Target, a DUF4377 domain-containing protein from Bacteroidota: MKNLIYIPIILLIIFACEKESTIVKVQYKVRKAYSETEITYRDVEKNLKTEMVDFQSGEDVWQYSFEGEKGDIVYISTRYVDSTSSVKVQVLLDGKIYKEGSSNNEPGIYVTISGTIPY

Starting design, an 82-residue minibinder: QHHLSPKEQEQQKQRRKFYRQVGQNAYQRNPEYFTPEQKKEIQELIQHEDLTNKQAKRVGDLMHQIAENNPGKRFMTVNLDQ

Here is the predicted structure of the unmutated complex.
Amino acid sequence: MKNLIYIPIILLIIFACEKESTIVKVQYKVRKAYSETEITYRDVEKNLKTEMVDFQSGEDVWQYSFEGEKGDIVYISTRYVDSTSSVKVQVLLDGKIYKEGSSNNEPGIYVTISGTIPY
Amino acid sequence: QHHLSPKEQEQQKQRRKFYRQVGQNAYQRNPEYFTPEQKKEIQELIQHEDLTNKQAKRVGDLMHQIAENNPGKRFMTVNLDQ
Repeated sequence: MKNLIYIPIILLIIFACEKESTIVKVQYKVRKAYSETEITYRDVEKNLKTEMVDFQSGEDVWQYSFEGEKGDIVYISTRYVDSTSSVKVQVLLDGKIYKEGSSNNEPGIYVTISGTIPY
Repeated sequence: QHHLSPKEQEQQKQRRKFYRQVGQNAYQRNPEYFTPEQKKEIQELIQHEDLTNKQAKRVGDLMHQIAENNPGKRFMTVNLDQ
């Protein structure tokens, strides 16, 4: 009689105990903006900061990068009021888009991305 | 709850701190969207250095409530989906 049930359980425990890096490179990007834009974001020190950024052309990119951990909060929120402007907001995790949002011809709204870095 | 690791406990603490910071920022930048009662409530909530889970949830609910009550949803809200 064999106790084959224990082998799968032991393998699952061993696999779950294998190392995995918990460090994730986080990038916030704000682009396609043509006017003064309010940017509120959670920084590396886990504080909310607000910057007023005066974008001159749609090729300008504002970005902020830092190292976070799986389970950490990411947050960025933008707003512009000039009806001729726009905004595209991106959050990248390890170089891949995690979430993004745009405001097309809707001045005065907040484009907000929030979440927790997935495990 | 009792099964949270020290790291998970710290993450929950940071989540509550985050909600406090969002509430404080929203009030500072858009006080005109708060009714007098909401101003009193948010000020009482954000005076606590460490929110309870219930208090942090209340801050989030206030932000959603204010966003729904103002045309265009021109207010900061939070959705921390896992």

The site lies mainly on the target's strands, where Leu48, Ile73 and Tyr75 offer nonpolar surface among charged residues such as Glu38 and Arg42, and extends to a loop bearing Ile109 and Tyr110. The binder meets it with its first helix and its C-terminal loop. All structures and effects described here are computed, and none has been measured. Substitutions are always in the binder, and the residues they contact belong to the target.

## Candidate 1

Arg74 to His and Asn79 to Asp alter the C-terminal loop, where Arg74 rests against target Ile109 and the Asn79 backbone hydrogen-bonds to Ser114. Predicted affinity increases, making this the running best. Both contacts persist, so they do not explain the gain, and neither substitution can be credited alone.

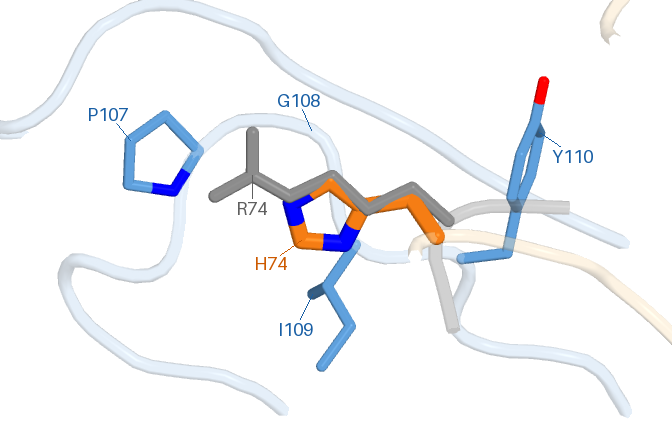
Arg74 to His near target Ile109 and Tyr110, with the old side chain gray, the new one orange and target residues blue. These views use one predicted model apiece and draw its polar contacts as dashes; the description keeps to bonds found in a majority of the models.

## Candidate 2

Gln21 to Phe replaces a helix residue that hydrogen-bonds to target Asn47 and touches Leu48, while Asn30 to Tyr replaces a loop residue grazing Tyr110. The pair is predicted to diminish binding sharply, and no reliable complex emerges. Phenylalanine cannot make the glutamine's hydrogen bond, which may contribute.

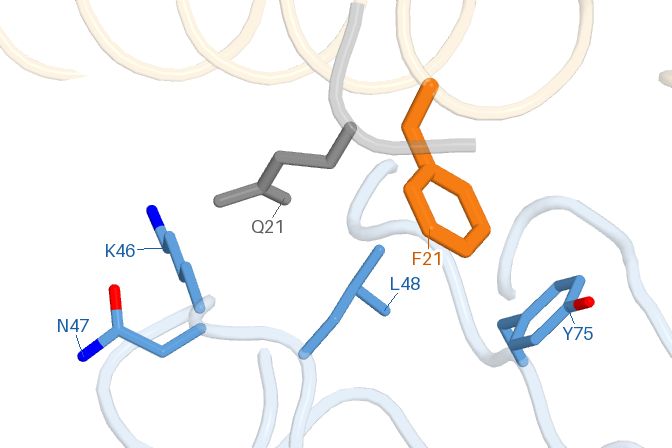
Gln21 to Phe beside target Asn47 and Leu48.

## Candidate 3

Phe18 to Val and Val22 to Phe exchange two side chains of the first helix. Phe18 lies against target Arg42, Ile73 and Tyr75, and Val22 against Tyr75. Predicted binding is greatly reduced, with no trustworthy pose. Moving the ring one turn along the helix may leave a gap at one position and crowd the other.

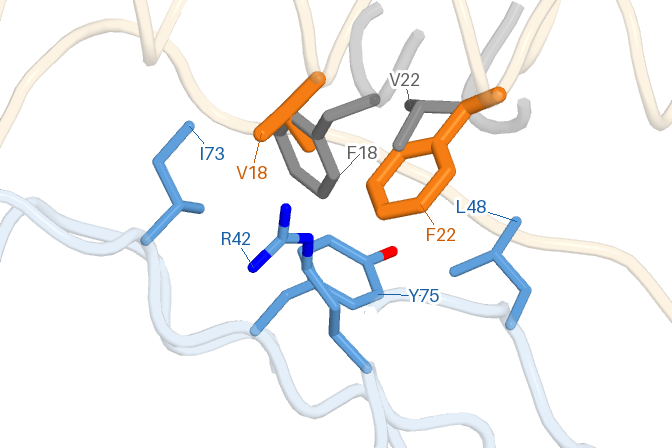
Phe18 to Val and Val22 to Phe, with target Arg42, Leu48, Ile73 and Tyr75.

## Candidate 4

Lys17 to Gly removes a side chain that brushes target Lys46 and Asn47, and Leu80 to Pro changes one nestled against Ile73, Ser114 and Gly115. Predicted affinity decreases steeply, and the binder's placement becomes uncertain. Glycine may loosen the helix, while proline restricts the loop and lacks leucine's reach.

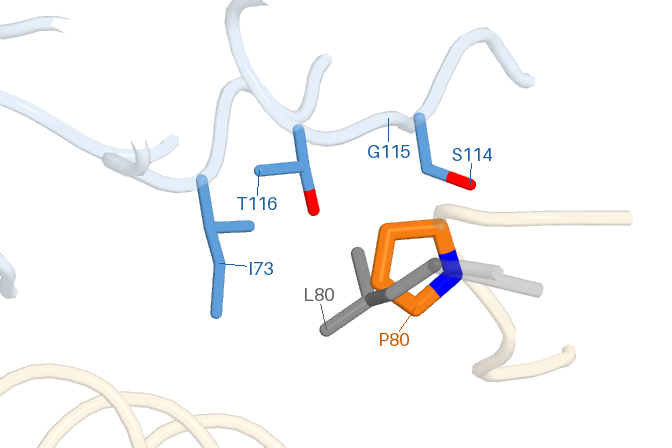
Leu80 to Pro near target Ile73, Ser114 and Gly115.

## Candidate 5

Gln11 to Lys and Gln14 to Tyr both fall in the first helix, where Gln11 hydrogen-bonds to the backbone of target Lys70 and Gln14 touches Lys46. Together they are predicted to diminish binding greatly. No dependable pose is found; a lost hydrogen bond or the added bulk could be responsible.

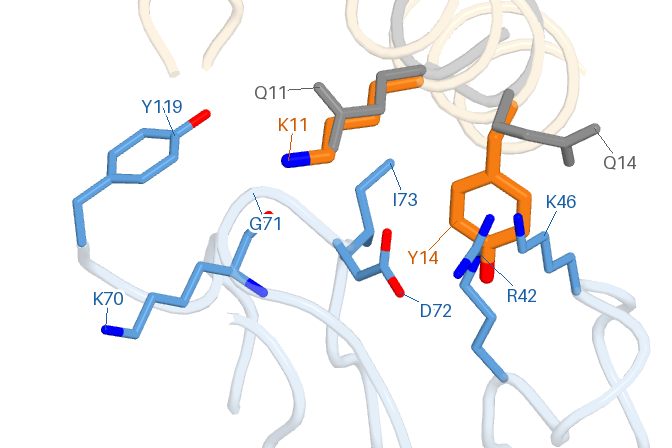
Gln11 to Lys and Gln14 to Tyr, overlaid on the earlier pose near target Lys46 and Lys70.

## Candidate 6

Gln14 to Arg changes the neighbour of target Lys46, and Arg29 to Gln changes the salt-bridge partner of Glu38. Predicted affinity decreases markedly, leaving the binding mode unresolved. Both substitutions look electrostatically unfavorable, one placing positive charge near a lysine and the other removing it from beside a glutamate.

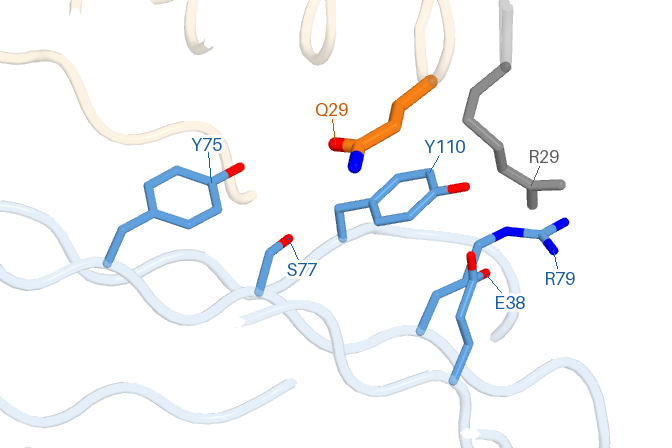
Arg29 to Gln, with target Glu38, Tyr75 and Arg79.

## Candidate 7

Gln14 to Gly removes the side chain touching target Lys46, and His74 to Arg restores the original residue beside Ile109. Predicted binding is improved, and the running best takes both substitutions.

Gly14 only skims Ile73, and Arg74 lightly touches Tyr110, Val111 and Thr112. Binder Phe75 now leans on Tyr110 and makes a backbone hydrogen bond to Thr112, so a better-seated loop may account for the gain.

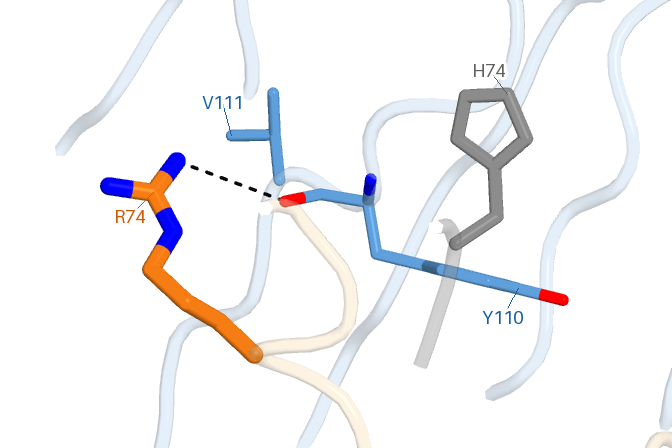
His74 to Arg near target Tyr110 and Val111, with the old binder overlaid on the new pose.

## Candidate 8

Asn25 to His changes a helix residue in contact with target Leu48. This single substitution is predicted to boost binding and is carried forward.

His25 hydrogen-bonds to Glu38 and Thr40 and lies against Thr40 and Thr50. Its ring probably suits these polar strand residues by offering both hydrogen bonding and a flat surface. Elsewhere, binder Gln11 gains contact with Gly71 and Lys17 bonds to Asn47, although Phe75 loses its bond to Thr112.

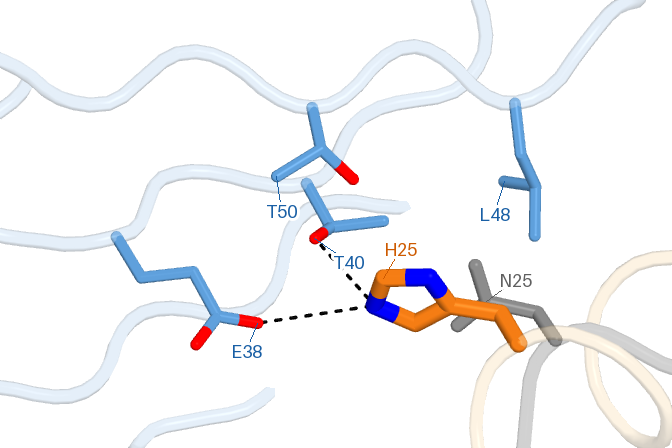
Asn25 to His among target Glu38, Thr40, Leu48 and Thr50.

## Candidate 9

Lys7 to His replaces the salt-bridge partner of target Glu69, and Phe18 to Tyr adds a hydroxyl to the ring lying among Arg42, Leu48, Ile73 and Tyr75. A large decrease in affinity is predicted, without a credible pose. Mostly neutral histidine would weaken the ion pair, and the hydroxyl may be hard to accommodate.

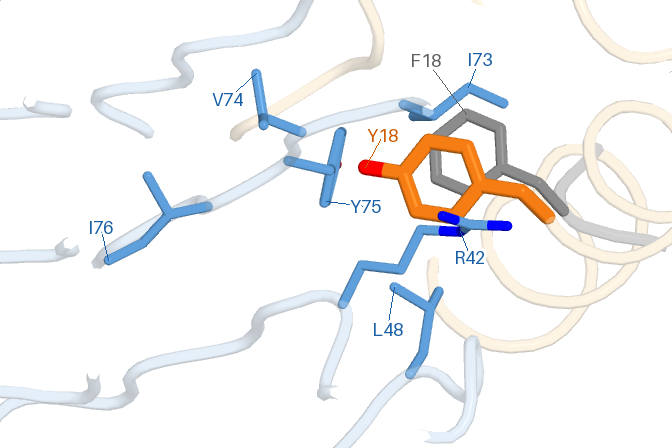
Phe18 to Tyr, overlaid on the earlier pose near target Arg42, Leu48, Ile73 and Tyr75.

## Candidate 10

Gly14 to Gln restores a side chain where glycine grazes target Arg42, and Asn30 to His replaces a residue that touches and hydrogen-bonds to Tyr110. Predicted affinity increases, and this becomes the running best.

Gln14 regains Lys46, while His30 keeps both interactions with Tyr110. A steadier helix or a broader ring contact could help, but the two effects cannot be separated.

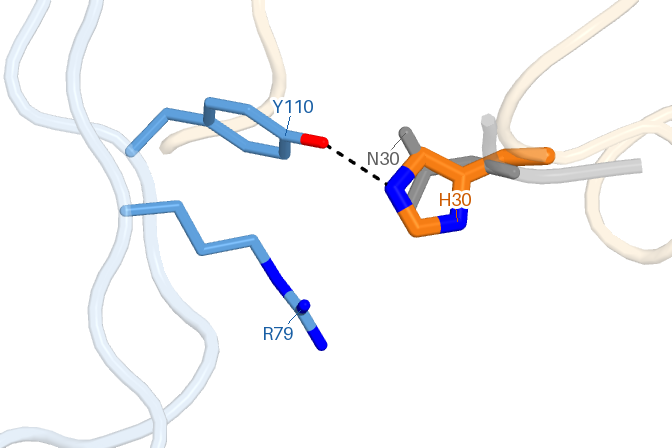
Asn30 to His beside target Arg79 and Tyr110.

## Candidate 11

Ile66 to Val shortens a third-helix residue with no stable target contact, and Asp79 to Glu lengthens one whose backbone bonds to target Ser114. Predicted binding is essentially unchanged, so the running best stands. Glu79 keeps that bond, as expected for a main-chain interaction, though binder Phe18 loses touch with Leu48.

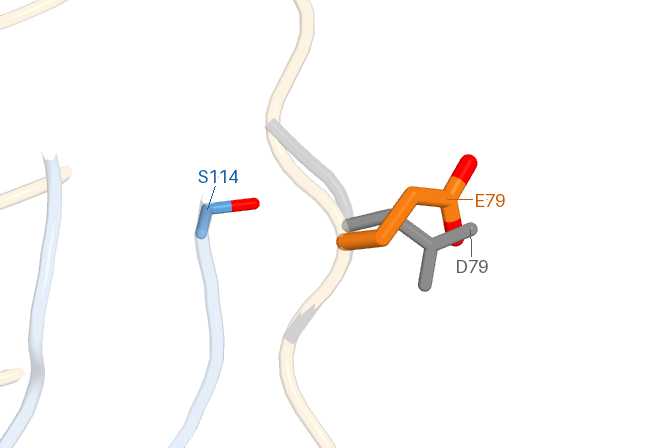
Asp79 to Glu next to target Ser114.

## Candidate 12

Phe18 to Trp enlarges the ring that meets target Arg42, Leu48, Ile73 and Tyr75. Predicted affinity decreases drastically, and the complex cannot be placed with confidence. With nothing else altered, this suggests a space that fits phenylalanine closely and cannot take the larger indole.

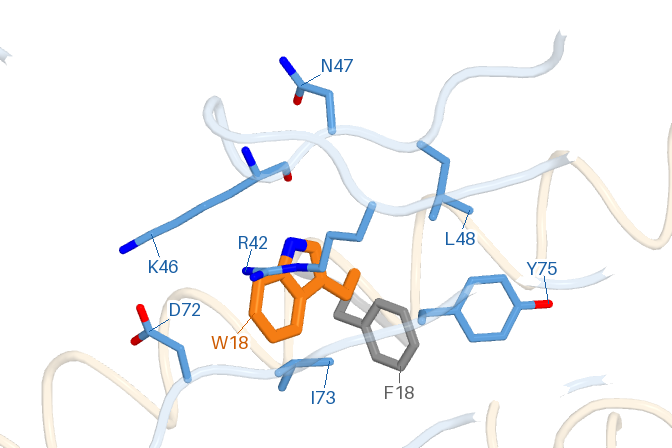
Phe18 to Trp, overlaid on the earlier pose among target Arg42, Leu48, Ile73 and Tyr75.

## Candidate 13

Phe75 to Tyr modifies a loop residue in light contact with target Tyr110 and Thr112, and Leu80 to Arg replaces the one against Ile73, Ser114 and Gly115. Predicted binding is strongly reduced.

Binder Tyr75 rests on Tyr110, but Arg80 finds no lasting partner. Binder Arg74 loses Ile109 and its backbone bond to Tyr110, and Arg29 no longer lies snugly against Glu38. A charge in place of leucine plausibly unseats the loop.

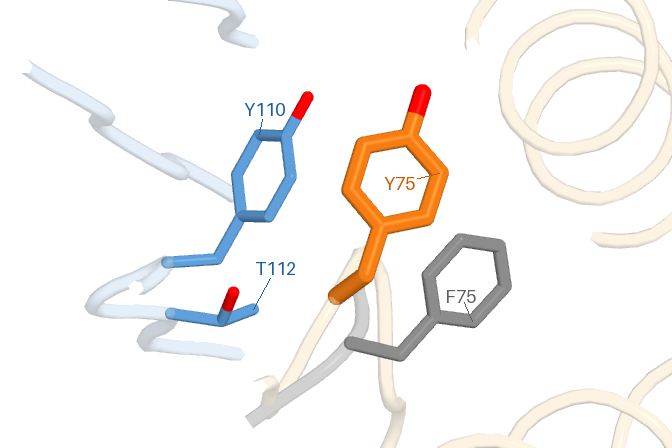
Phe75 to Tyr near target Tyr110 and Thr112.

## Candidate 14

His25 to Leu replaces the ring hydrogen-bonded to target Thr40. Arg74 to Phe replaces a residue that now forms a salt bridge with Glu106, touches Ile109 and bonds backbone to backbone with Tyr110. The combination is predicted to diminish binding severely.

The binder adopts a different pose, with Leu25 against target Tyr75 and Phe74 against Thr112. Neither nonpolar side chain can supply the former polar interactions, which may have helped fix the orientation.

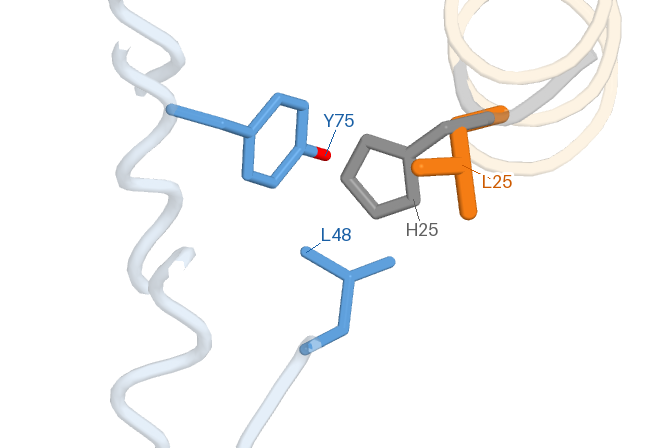
His25 to Leu near target Leu48 and Tyr75, with the old binder overlaid on the new pose.

## Candidate 15

Phe18 to Asp and Leu80 to Phe alter two residues that share target Ile73. Phe18 also meets Arg42, Leu48 and Tyr75, and Leu80 meets Ser114 and Gly115. Predicted affinity decreases substantially.

In a shifted pose, Asp18 forms a salt bridge with Arg42 but loses Leu48 and Tyr75, and Phe80 loses Ile73. Binder Gln11 trades Lys70 and Tyr119 for Glu69, Arg15 gains bonds to the target backbone, and Lys7 loses its salt bridge. The new polar contacts apparently cannot compensate for the lost nonpolar packing.

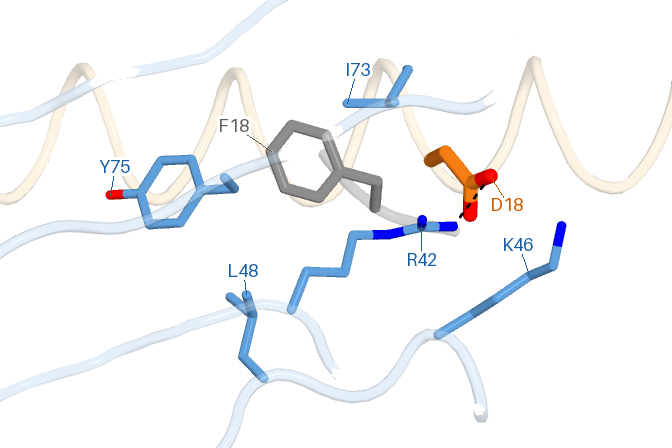
Phe18 to Asp, with target Arg42, Leu48, Ile73 and Tyr75.

## Candidate 16

Gln14 to Tyr puts a ring at the position touching target Lys46, while Phe18 to Ile removes the one among Arg42, Leu48, Ile73 and Tyr75. Predicted binding is much reduced, and no convincing pose results. Hydrophobicity alone may be insufficient at position 18, although Tyr14 could share the blame.

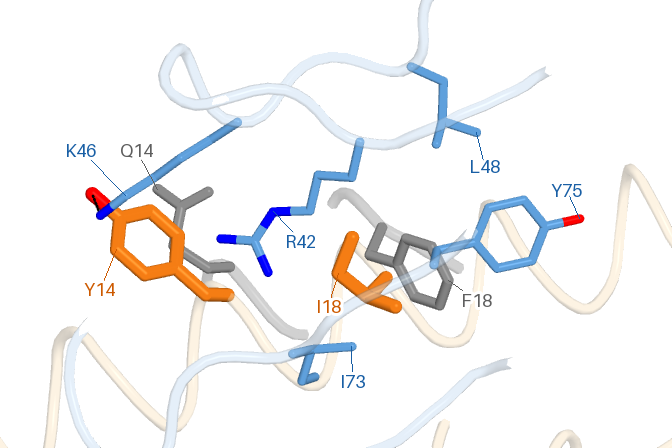
Phe18 to Ile and Gln14 to Tyr near target Arg42, Lys46, Ile73 and Tyr75.

## Candidate 17

Val78 to Ser changes a loop residue seated against target Tyr75. On its own, it is predicted to diminish binding greatly.

Ser78 merely brushes Ser114, binder Asp79 loses its backbone bond to that residue, and Phe18 loses Leu48. Valine's branched, nonpolar side chain probably holds this stretch of loop against the target.

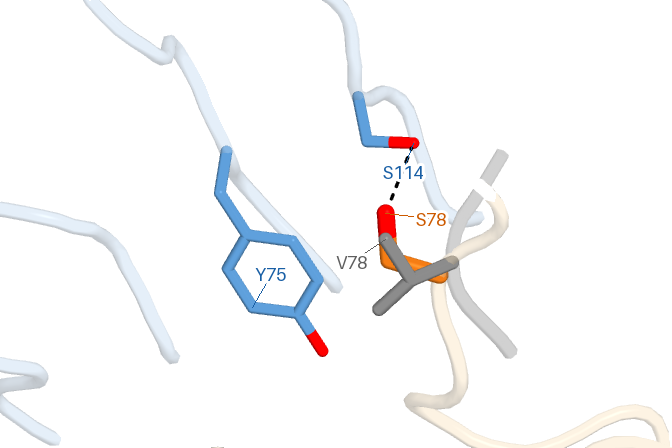
Val78 to Ser, with target Tyr75 and Ser114.

## Candidate 18

Phe75 to Trp enlarges the binder ring that skims target Tyr110 and Thr112. Predicted affinity stays about level, and the substitution is not kept. Trp75 lies against Tyr110 and makes a backbone hydrogen bond to Thr112, suggesting that there is room here but little to gain from filling it.

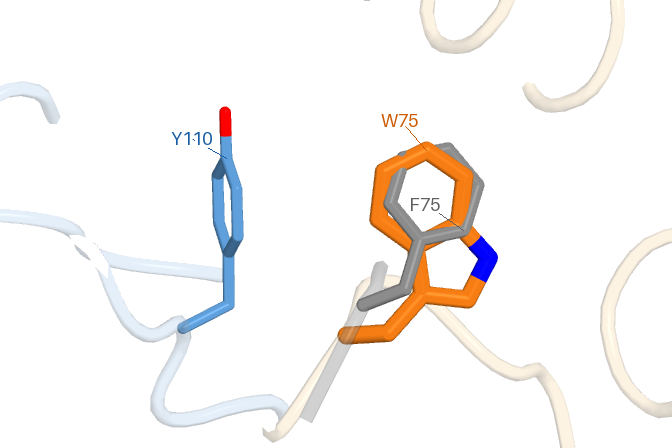
Phe75 to Trp beside target Tyr110.

## Candidate 19

Arg15 to Glu reverses the charge of a residue lying along target Ile73, and Gln21 to Val replaces the one that bonds to Asn47 and touches Leu48. A steep decrease in affinity is predicted, with no well-defined complex. Valine, like phenylalanine earlier, cannot provide the hydrogen bond, and Glu15 may be repelled by nearby target Asp72.

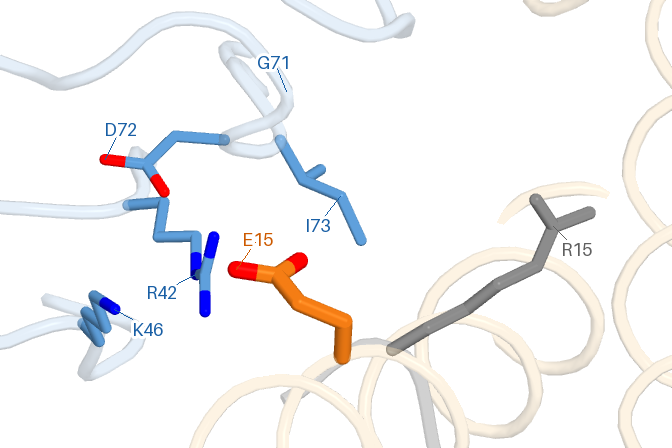
Arg15 to Glu near target Gly71, Asp72 and Ile73.

## Final design and the target's preferences

The overall best is candidate 10: QHHLSPKEQEQQKQRRKFYRQVGQHAYQRHPEYFTPEQKKEIQELIQHEDLTNKQAKRVGDLMHQIAENNPGKRFMTVDLDQ

It differs from the start by Asn25 to His, Asn30 to His and Asn79 to Asp, and its predicted binding is greatly improved, with a confidently modelled interface.

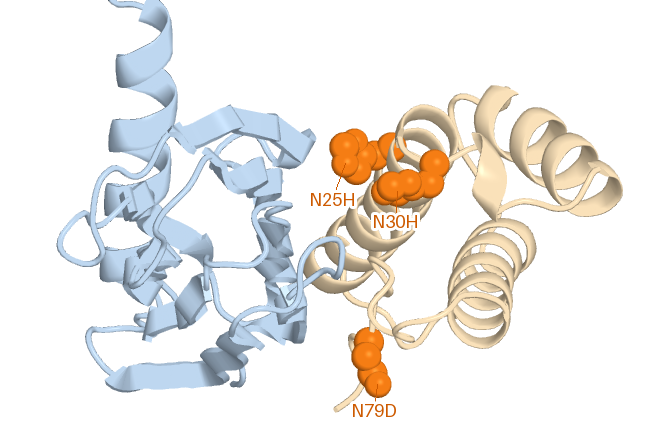
The final complex, with the target pale blue, the binder pale orange and side chains that differ from the start as orange spheres.

The predictions favor a closely fitted nonpolar centre: binder Phe18 against target Arg42, Leu48, Ile73 and Tyr75, Val78 against Tyr75, and Leu80 against Ile73, Ser114 and Gly115. Every candidate altering these residues is predicted to bind far less well, though only Phe18 to Trp and Val78 to Ser were tested alone.

Around that centre, the models favor polar side chains matched to their partners. Binder His25, which bonds to target Thr40, is the one gain isolated to a single substitution. Paired substitutions give less direct support to binder Lys7, Arg29 and Arg74 opposite target Glu69, Glu38 and Glu106, to Gln11 and Gln21 bonding with the Lys70 backbone and Asn47, and to His30 against Tyr110. Binder position 75 tolerates tryptophan, and position 79, which bonds through its backbone, accepts either acidic residue. The predictions argue against resizing the central ring, adding polarity or charge at the nonpolar anchors, and exchanging the surrounding hydrogen-bonding side chains for hydrophobic ones.